Mutating a minibinder against the chaperone NapD

The target was NapD from Aggregatibacter segnis, with this sequence: MNETEVLTMEEAKDWHVVGLVVQGKPQKIPAIRTALLAIPNTEVPTFDEKIGKIVAVMQSHDQHILLNNMESVKDIDGVITVSLIYHQQDEQSE

The starting design was a helical minibinder of 75 residues: PKYSVYFILLLMNKNGLSFREQIEDTISASRFIERLLRREEEEEEDEERRWRLRRYRRYAEYHKEILEEIKEELN

Predicted complex (target, then binder):
């Protein structure tokens, strides 16, 4: 982790976790999953290719970075909708 | 609530859906995500990942219950 990343994490004091459901064309689900995993701090715990849904979890110390990452999902080829399910603010450092 | 400002901003910017419609969509999506996360949690053999999946599911459950209360107050 470089100096900038370390300082940003320590200064934030908060950690944000969002849970998303990404709806996409079933045949595009593998490609959408790959694109999601390329987004920083993004995990895909599970998905259902048959109904075209992917569960994604995104995290960041910076709420604006998180929002930008979430908005970028809409631009992935094959994505129909992106639904925010939860936003949890974690207090990992005080 | 801790996430209300962020949640409101997201709802205001989505797809022309009304506030009520976005709440109902989110509740429905949360039920779906909870079922999938529970399935993955039950099948996961790695304790650390299982604990993480359970935490994600609990986030969804907690926030869904808040949304259901808000939905009831809109009627």
């Amino acid at each position: 982790m470089n100096e900038t990343e370390v300082l940003t994490m320590e200064e934030a004091k908060d950690w944000h976790v969002v849970g998303l459901v990404v709806q996409g064309k079933p045949q595009k689900i593998p490609a959408i999953r790959t694109a999601l995993l390329a987004i920083p701090n993004t995990e895909v715990p599970t998905f259902d290719e048959k109904i075209g849904k992917i569960v994604a979890v995104m995290q960041s110390h910076d709420q604006h970075i998180l929002l930008n990452n979430m908005e970028s999902v809409k631009d992935i080829d094959g994505v129909i909708t992106v639904s925010l399910i939860y936003h949890q603010q974690d207090e990992q450092s005080e | 609530p801790k996430y209300s400002v962020y949640f409101i901003l997201l709802l205001m910017n989505k797809n022309g859906l009304s506030f009520r419609e976005q709440i109902e969509d989110t509740i429905s999506a949360s039920r779906f995500i909870e079922r999938l996360l529970r399935r993955e949690e039950e099948e996961e053999e790695d304790e650390e990942r299982r604990w993480r999946l359970r935490r994600y599911r609990r986030y969804a459950e907690y926030h869904k219950e808040i949304l259901e209360e808000i939905k009831e107050e809109l009627n």

The site lay mainly on the target's strands, where V17, V21, V55, V57, I85 and Y86 offered nonpolar surface beside the charged K53. A target loop carrying E43, P45, T46 and D48 bordered it, as did a helix bearing Q63 and L67. The structures here were predicted, and every verdict on binding was computed from their interfaces rather than measured. Each step mutated the best design so far, called the template, and was judged against it.

The first step was Y59R, in the binder's third helix. Y59 packed against target V17, Y86 and Q88 and hydrogen-bonded to target D90. Predicted binding by the variant trailed that of the template. No reliable pose emerged for it. Arginine might in principle pair with an aspartate, but its flexible chain was probably a poor substitute for the flat ring.

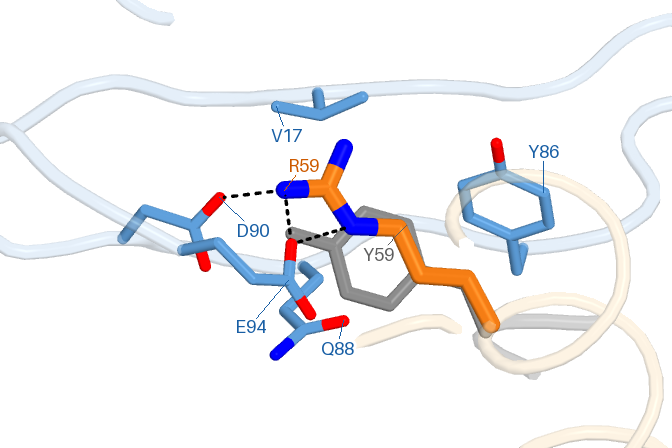
Y59R beside target V17, Y86, Q88 and D90, with the old side chain in gray, the new one in orange and target residues in blue. Here and below, any dashes link polar atoms that lie close in one sampled model; some don't hold up in repeat predictions, and the text doesn't count them.

L10K/Y59I came next. L10, in the binder's first helix, only grazed target M70, E71 and L84, while Y59 lay against V17, Y86 and Q88 and bonded to D90. The pair left the modelled hold on the target looser. The complex was too uncertain to give new contacts. Isoleucine lacks both ring and hydroxyl, and lysine brought charge near nonpolar residues, so either could have contributed.

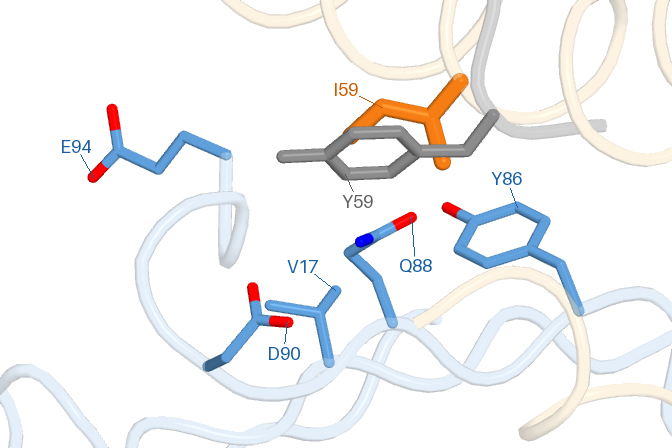
Y59I with target V17, Y86, Q88 and D90.

R49W changed a third-helix residue that hydrogen-bonded to the backbone of target P45. Predicted affinity improved. W49 packed against target E43 and P45, and elsewhere binder K14 no longer sat close to the like charge of target K74. Aromatic rings stack well on proline, and covering that part of the loop was probably worth more than an exposed hydrogen bond. The R49W design became the template.

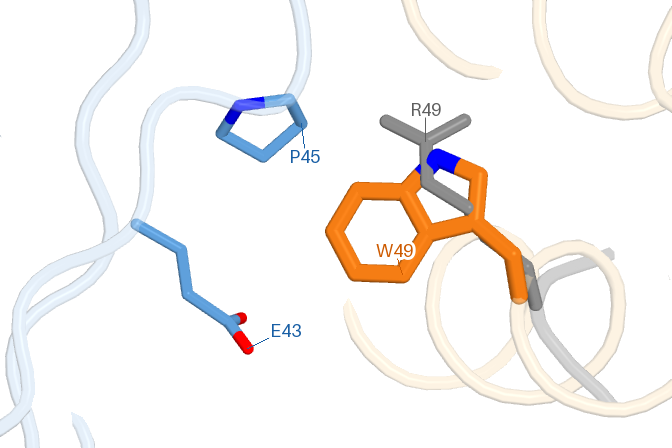
R49W with target E43 and P45.

Y59R was then tried on this template, in which the tyrosine still touched target V17, Y86, Q88 and D90. The result was predicted to be a far looser binder. Once more it could not be docked with confidence, which suggested that the tryptophan on the loop could not make up for losing the tyrosine.

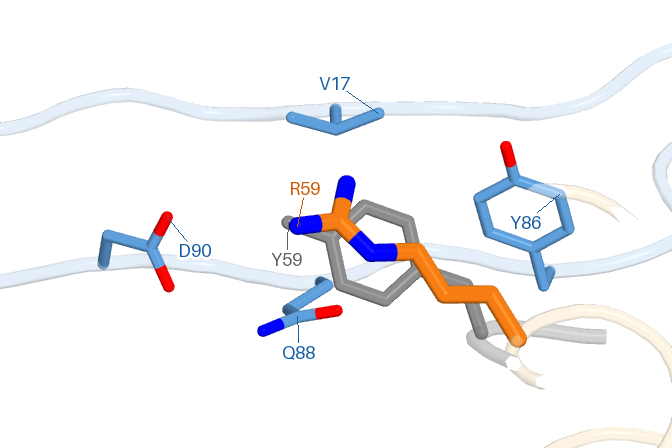
Y59R with target V17, Y86, Q88 and D90.

Y59K put a lysine in place of the same ring and its hydrogen bond to target D90. Computed affinity fell. The variant had no dependable pose. As with arginine, a positive charge near D90 did not appear to repay the lost packing on target V17, Y86 and Q88.

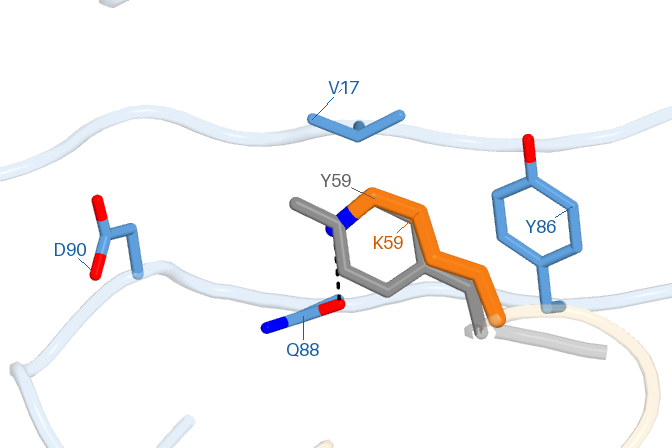
Y59K with target V17, Y86, Q88 and D90.

Y59W offered a larger aromatic side chain to the patch formed by target V17, Y86, Q88 and D90. This variant showed a loss in predicted affinity. Its placement on the target was uncertain. Aromatic character alone was apparently not enough, and the size and shape of tyrosine, or perhaps its hydroxyl, seemed to matter too.

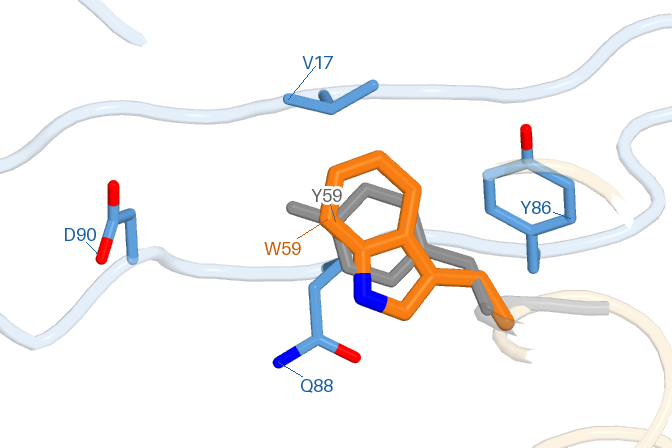
Y59W with target V17, Y86, Q88 and D90.

L10M altered the first helix, where the leucine now rested on target L84. Predicted binding resembled that of the template. M10 made no consistent contact with the target, so the leucine's contact had probably contributed little. The template kept L10.

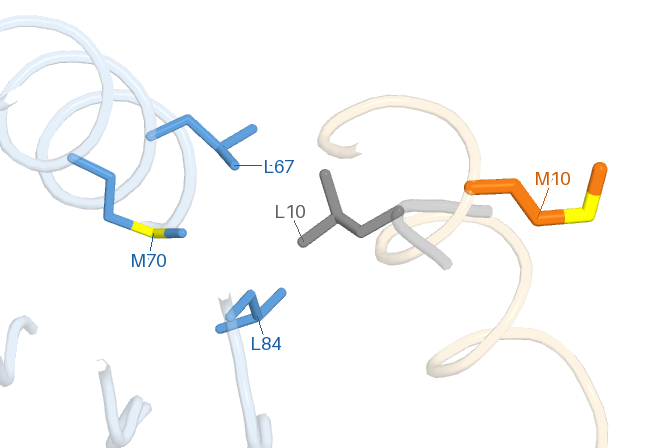
L10M with target L67, M70 and L84.

A29E lengthened a small residue in the binder's second helix that touched target I85. It left the modelled hold on the target tighter. E29 packed against target V21 as well as I85 and formed a salt bridge with target K53. The first helix also gained packing, with binder Y6 on target L84 and Y86 and binder L9 on target L67. Glutamate probably suited this spot because its methylene groups could lie on nonpolar surface while its carboxylate reached the lysine. A29E joined R49W in the template.

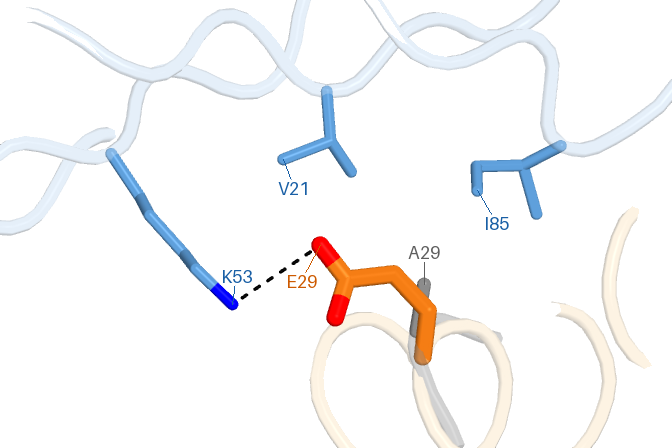
A29E with target V21, K53 and I85.

Y59A cut the tyrosine back to a methyl group. In the new template, the ring still packed on target V17, Y86 and Q88, though without the hydrogen bond to D90. Predicted affinity was severely compromised. No trustworthy pose was found. Since the D90 bond was already absent, the result pointed to the ring's packing as the main thing lost.

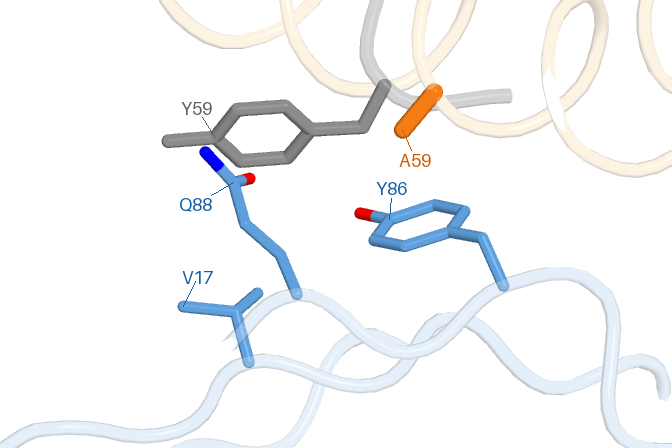
Y59A with target V17, Y86 and Q88.

Y59N placed a short polar amide where the ring had met target V17, Y86 and Q88. The resulting design was expected to bind far more loosely than the template. It did not settle into a clear position. Asparagine can form hydrogen bonds, but it probably had too little reach and nonpolar surface to cover this patch.

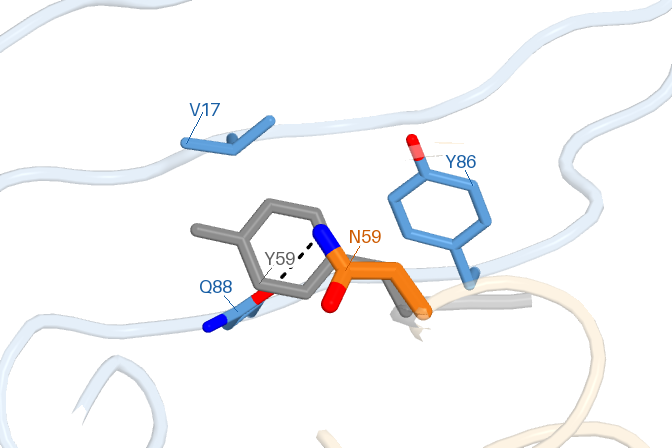
Y59N with target V17, Y86 and Q88.

E29V/Y59S changed both the glutamate that lay on target V21 and I85 and paired with K53, and the tyrosine on target V17, Y86 and Q88. Computed affinity fell sharply. The modelled complex was unreliable. Valine cannot form a salt bridge and serine keeps a hydroxyl without the ring, so both were plausible causes, and their shares could not be separated.

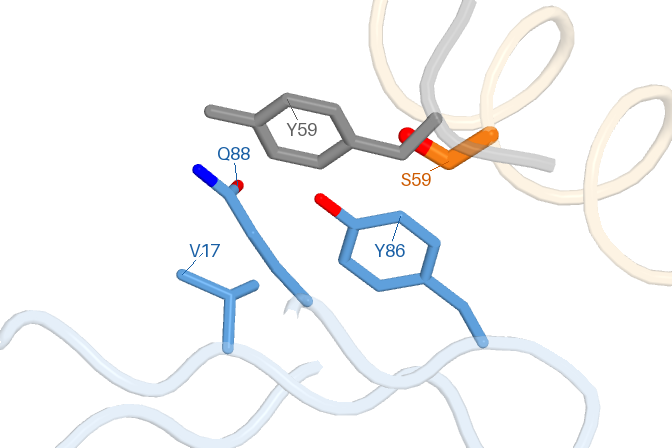
Y59S with target V17, Y86 and Q88.

I33V/Y59A shortened two side chains. I33, in the second helix, packed on target V21, V55 and I85, and Y59 on target V17, Y86 and Q88. The variant registered a loss in predicted affinity. V33 reached only V55 and A59 only Y86, consistent with smaller residues leaving both patches underfilled. The contacts did not explain why this loss was milder than that of Y59A alone.

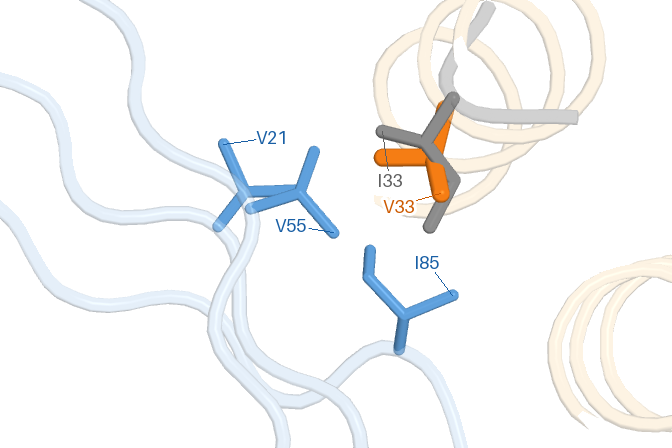
I33V with target V21, V55 and I85.

L9F/L37R replaced two leucines. L9, in the first helix, lay against target L67, M70 and L84, and L37, in the second, against target P45. Predicted binding trailed far behind that of the template. The variant lacked a credible pose. Phenylalanine may have crowded the first helix, or arginine may have been too polar for the spot beside the proline, but neither was tested alone.

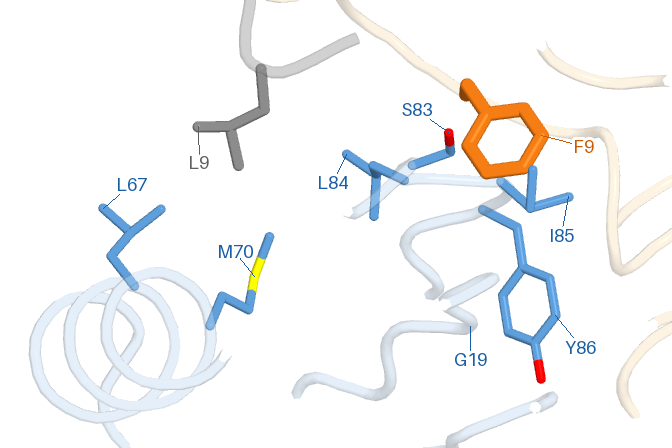
L9F, with the variant laid onto the earlier design's pose, near target L67, M70, L84 and Y86.

Y56I changed a third-helix tyrosine that hydrogen-bonded to target E43 and Q59 and packed on target P45 and V57. It left the modelled hold on the target much looser. New contacts could not be assigned with confidence. The tyrosine had served the polar and nonpolar parts of this surface together, and a shorter, branched side chain without a hydroxyl probably could not do the same.

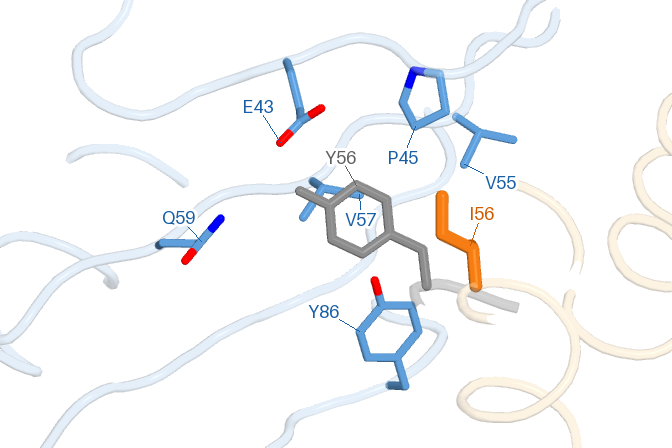
Y56I with target E43, P45, V57 and Q59.

L9H/L37H returned to the leucine on target L67, M70 and L84 and the leucine on target P45. Predicted affinity was badly compromised. H9 still touched M70 and L84, though not L67, and H37 still touched P45. So modest a change in contacts did not account for so large a drop. Burying a polar ring at either position may have been costly, and with L9F/L37R the result suggested that at least one of these leucines was hard to replace.

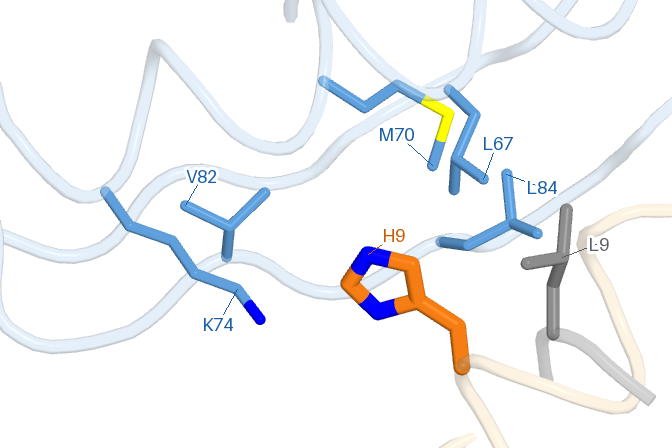
L9H with target L67, M70 and L84.

F32V/I33F mutated neighbors in the second helix. F32 packed on target I51 and K53, and I33 on target V21, V55 and I85. The resulting design was predicted to be a far tighter binder than the template. V32 kept only the K53 contact, while F33 retained the isoleucine's partners and extended to target G19, L20 and Y86. Binder E29 gained packing on target S83 and binder L36 on target D48 and V55, whereas binder Y6 lost target Y86 and binder L9 lost target L67 and L84.

Glycine has no side chain, so target G19 probably left a hollow in the sheet that a phenyl ring could fill, and the smaller V32 may have helped the helix settle. Neither mutation was tried alone, so the credit belonged to the pair, and both entered the template.

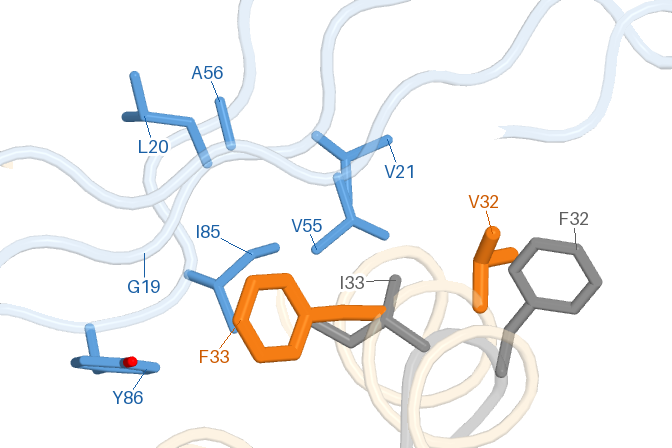
I33F, made together with F32V, with target G19, L20, V21, V55, I85 and Y86.

I8M changed a first-helix residue with no lasting contact with the target. Computed affinity stayed about where it was. M8 reached target L84, but this added touch from a flexible side chain apparently counted for little, and the mutation was not kept.

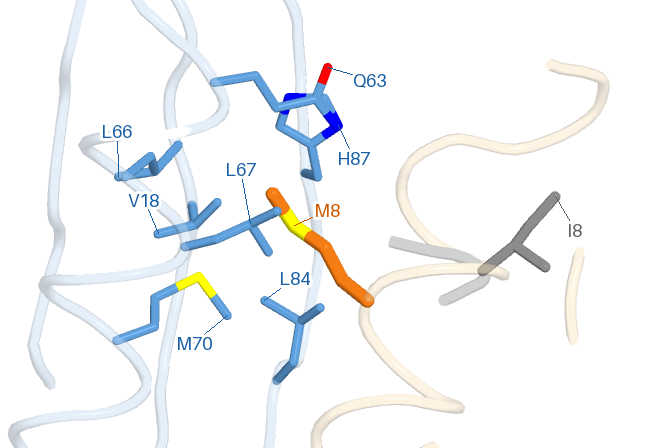
I8M, with the old binder laid onto the new pose, near target L67, M70, L84 and H87.

E40Q removed the charge from a second-helix residue that rested on target T46. The variant showed no appreciable change in predicted affinity. Q40 kept that packing and added a hydrogen bond to T46, which may merely have replaced bonds to water. The template kept E40.

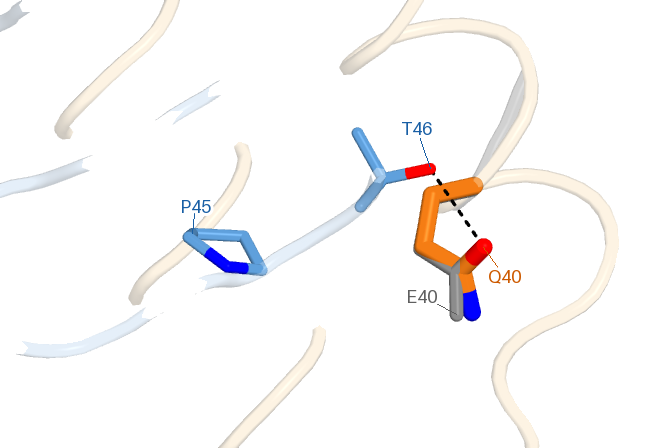
E40Q with target P45 and T46.

The best design overall was A29E/F32V/I33F/R49W, which had a confidently modelled interface and was predicted to bind far better than the start. Its sequence was: PKYSVYFILLLMNKNGLSFREQIEDTISESRVFERLLRREEEEEEDEEWRWRLRRYRRYAEYHKEILEEIKEELN

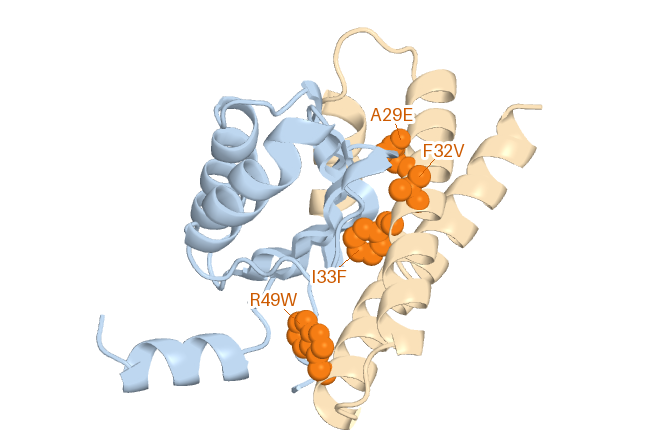
The whole final complex, with the target in pale blue, the binder in pale orange and the side chains that differ from the start as orange spheres.

Taken together, the predictions favored an interface carried by the binder's second and third helices, with aromatic rings in particular places. These were phenylalanine at 33, paired with valine at 32, over target G19, V21, V55 and I85; tryptophan at 49 against target E43 and P45; tyrosine at 56, bonding to target E43 and Q59 while covering V57; and tyrosine at 59 on target V17, Y86 and Q88. Charge was favored where it had a partner and came with added packing, as with glutamate at 29 beside target K53. Conservative changes at binder positions 8, 10 and 40 made little predicted difference.

The predictions disfavored every replacement tried for binder Y59, whether smaller, positively charged or larger, as well as isoleucine at 56 and the paired replacements of L9 and L37. What they favored on this target was broad, close packing on the sheet and around P45, from side chains sized to fit, with polar groups placed to meet the target's own.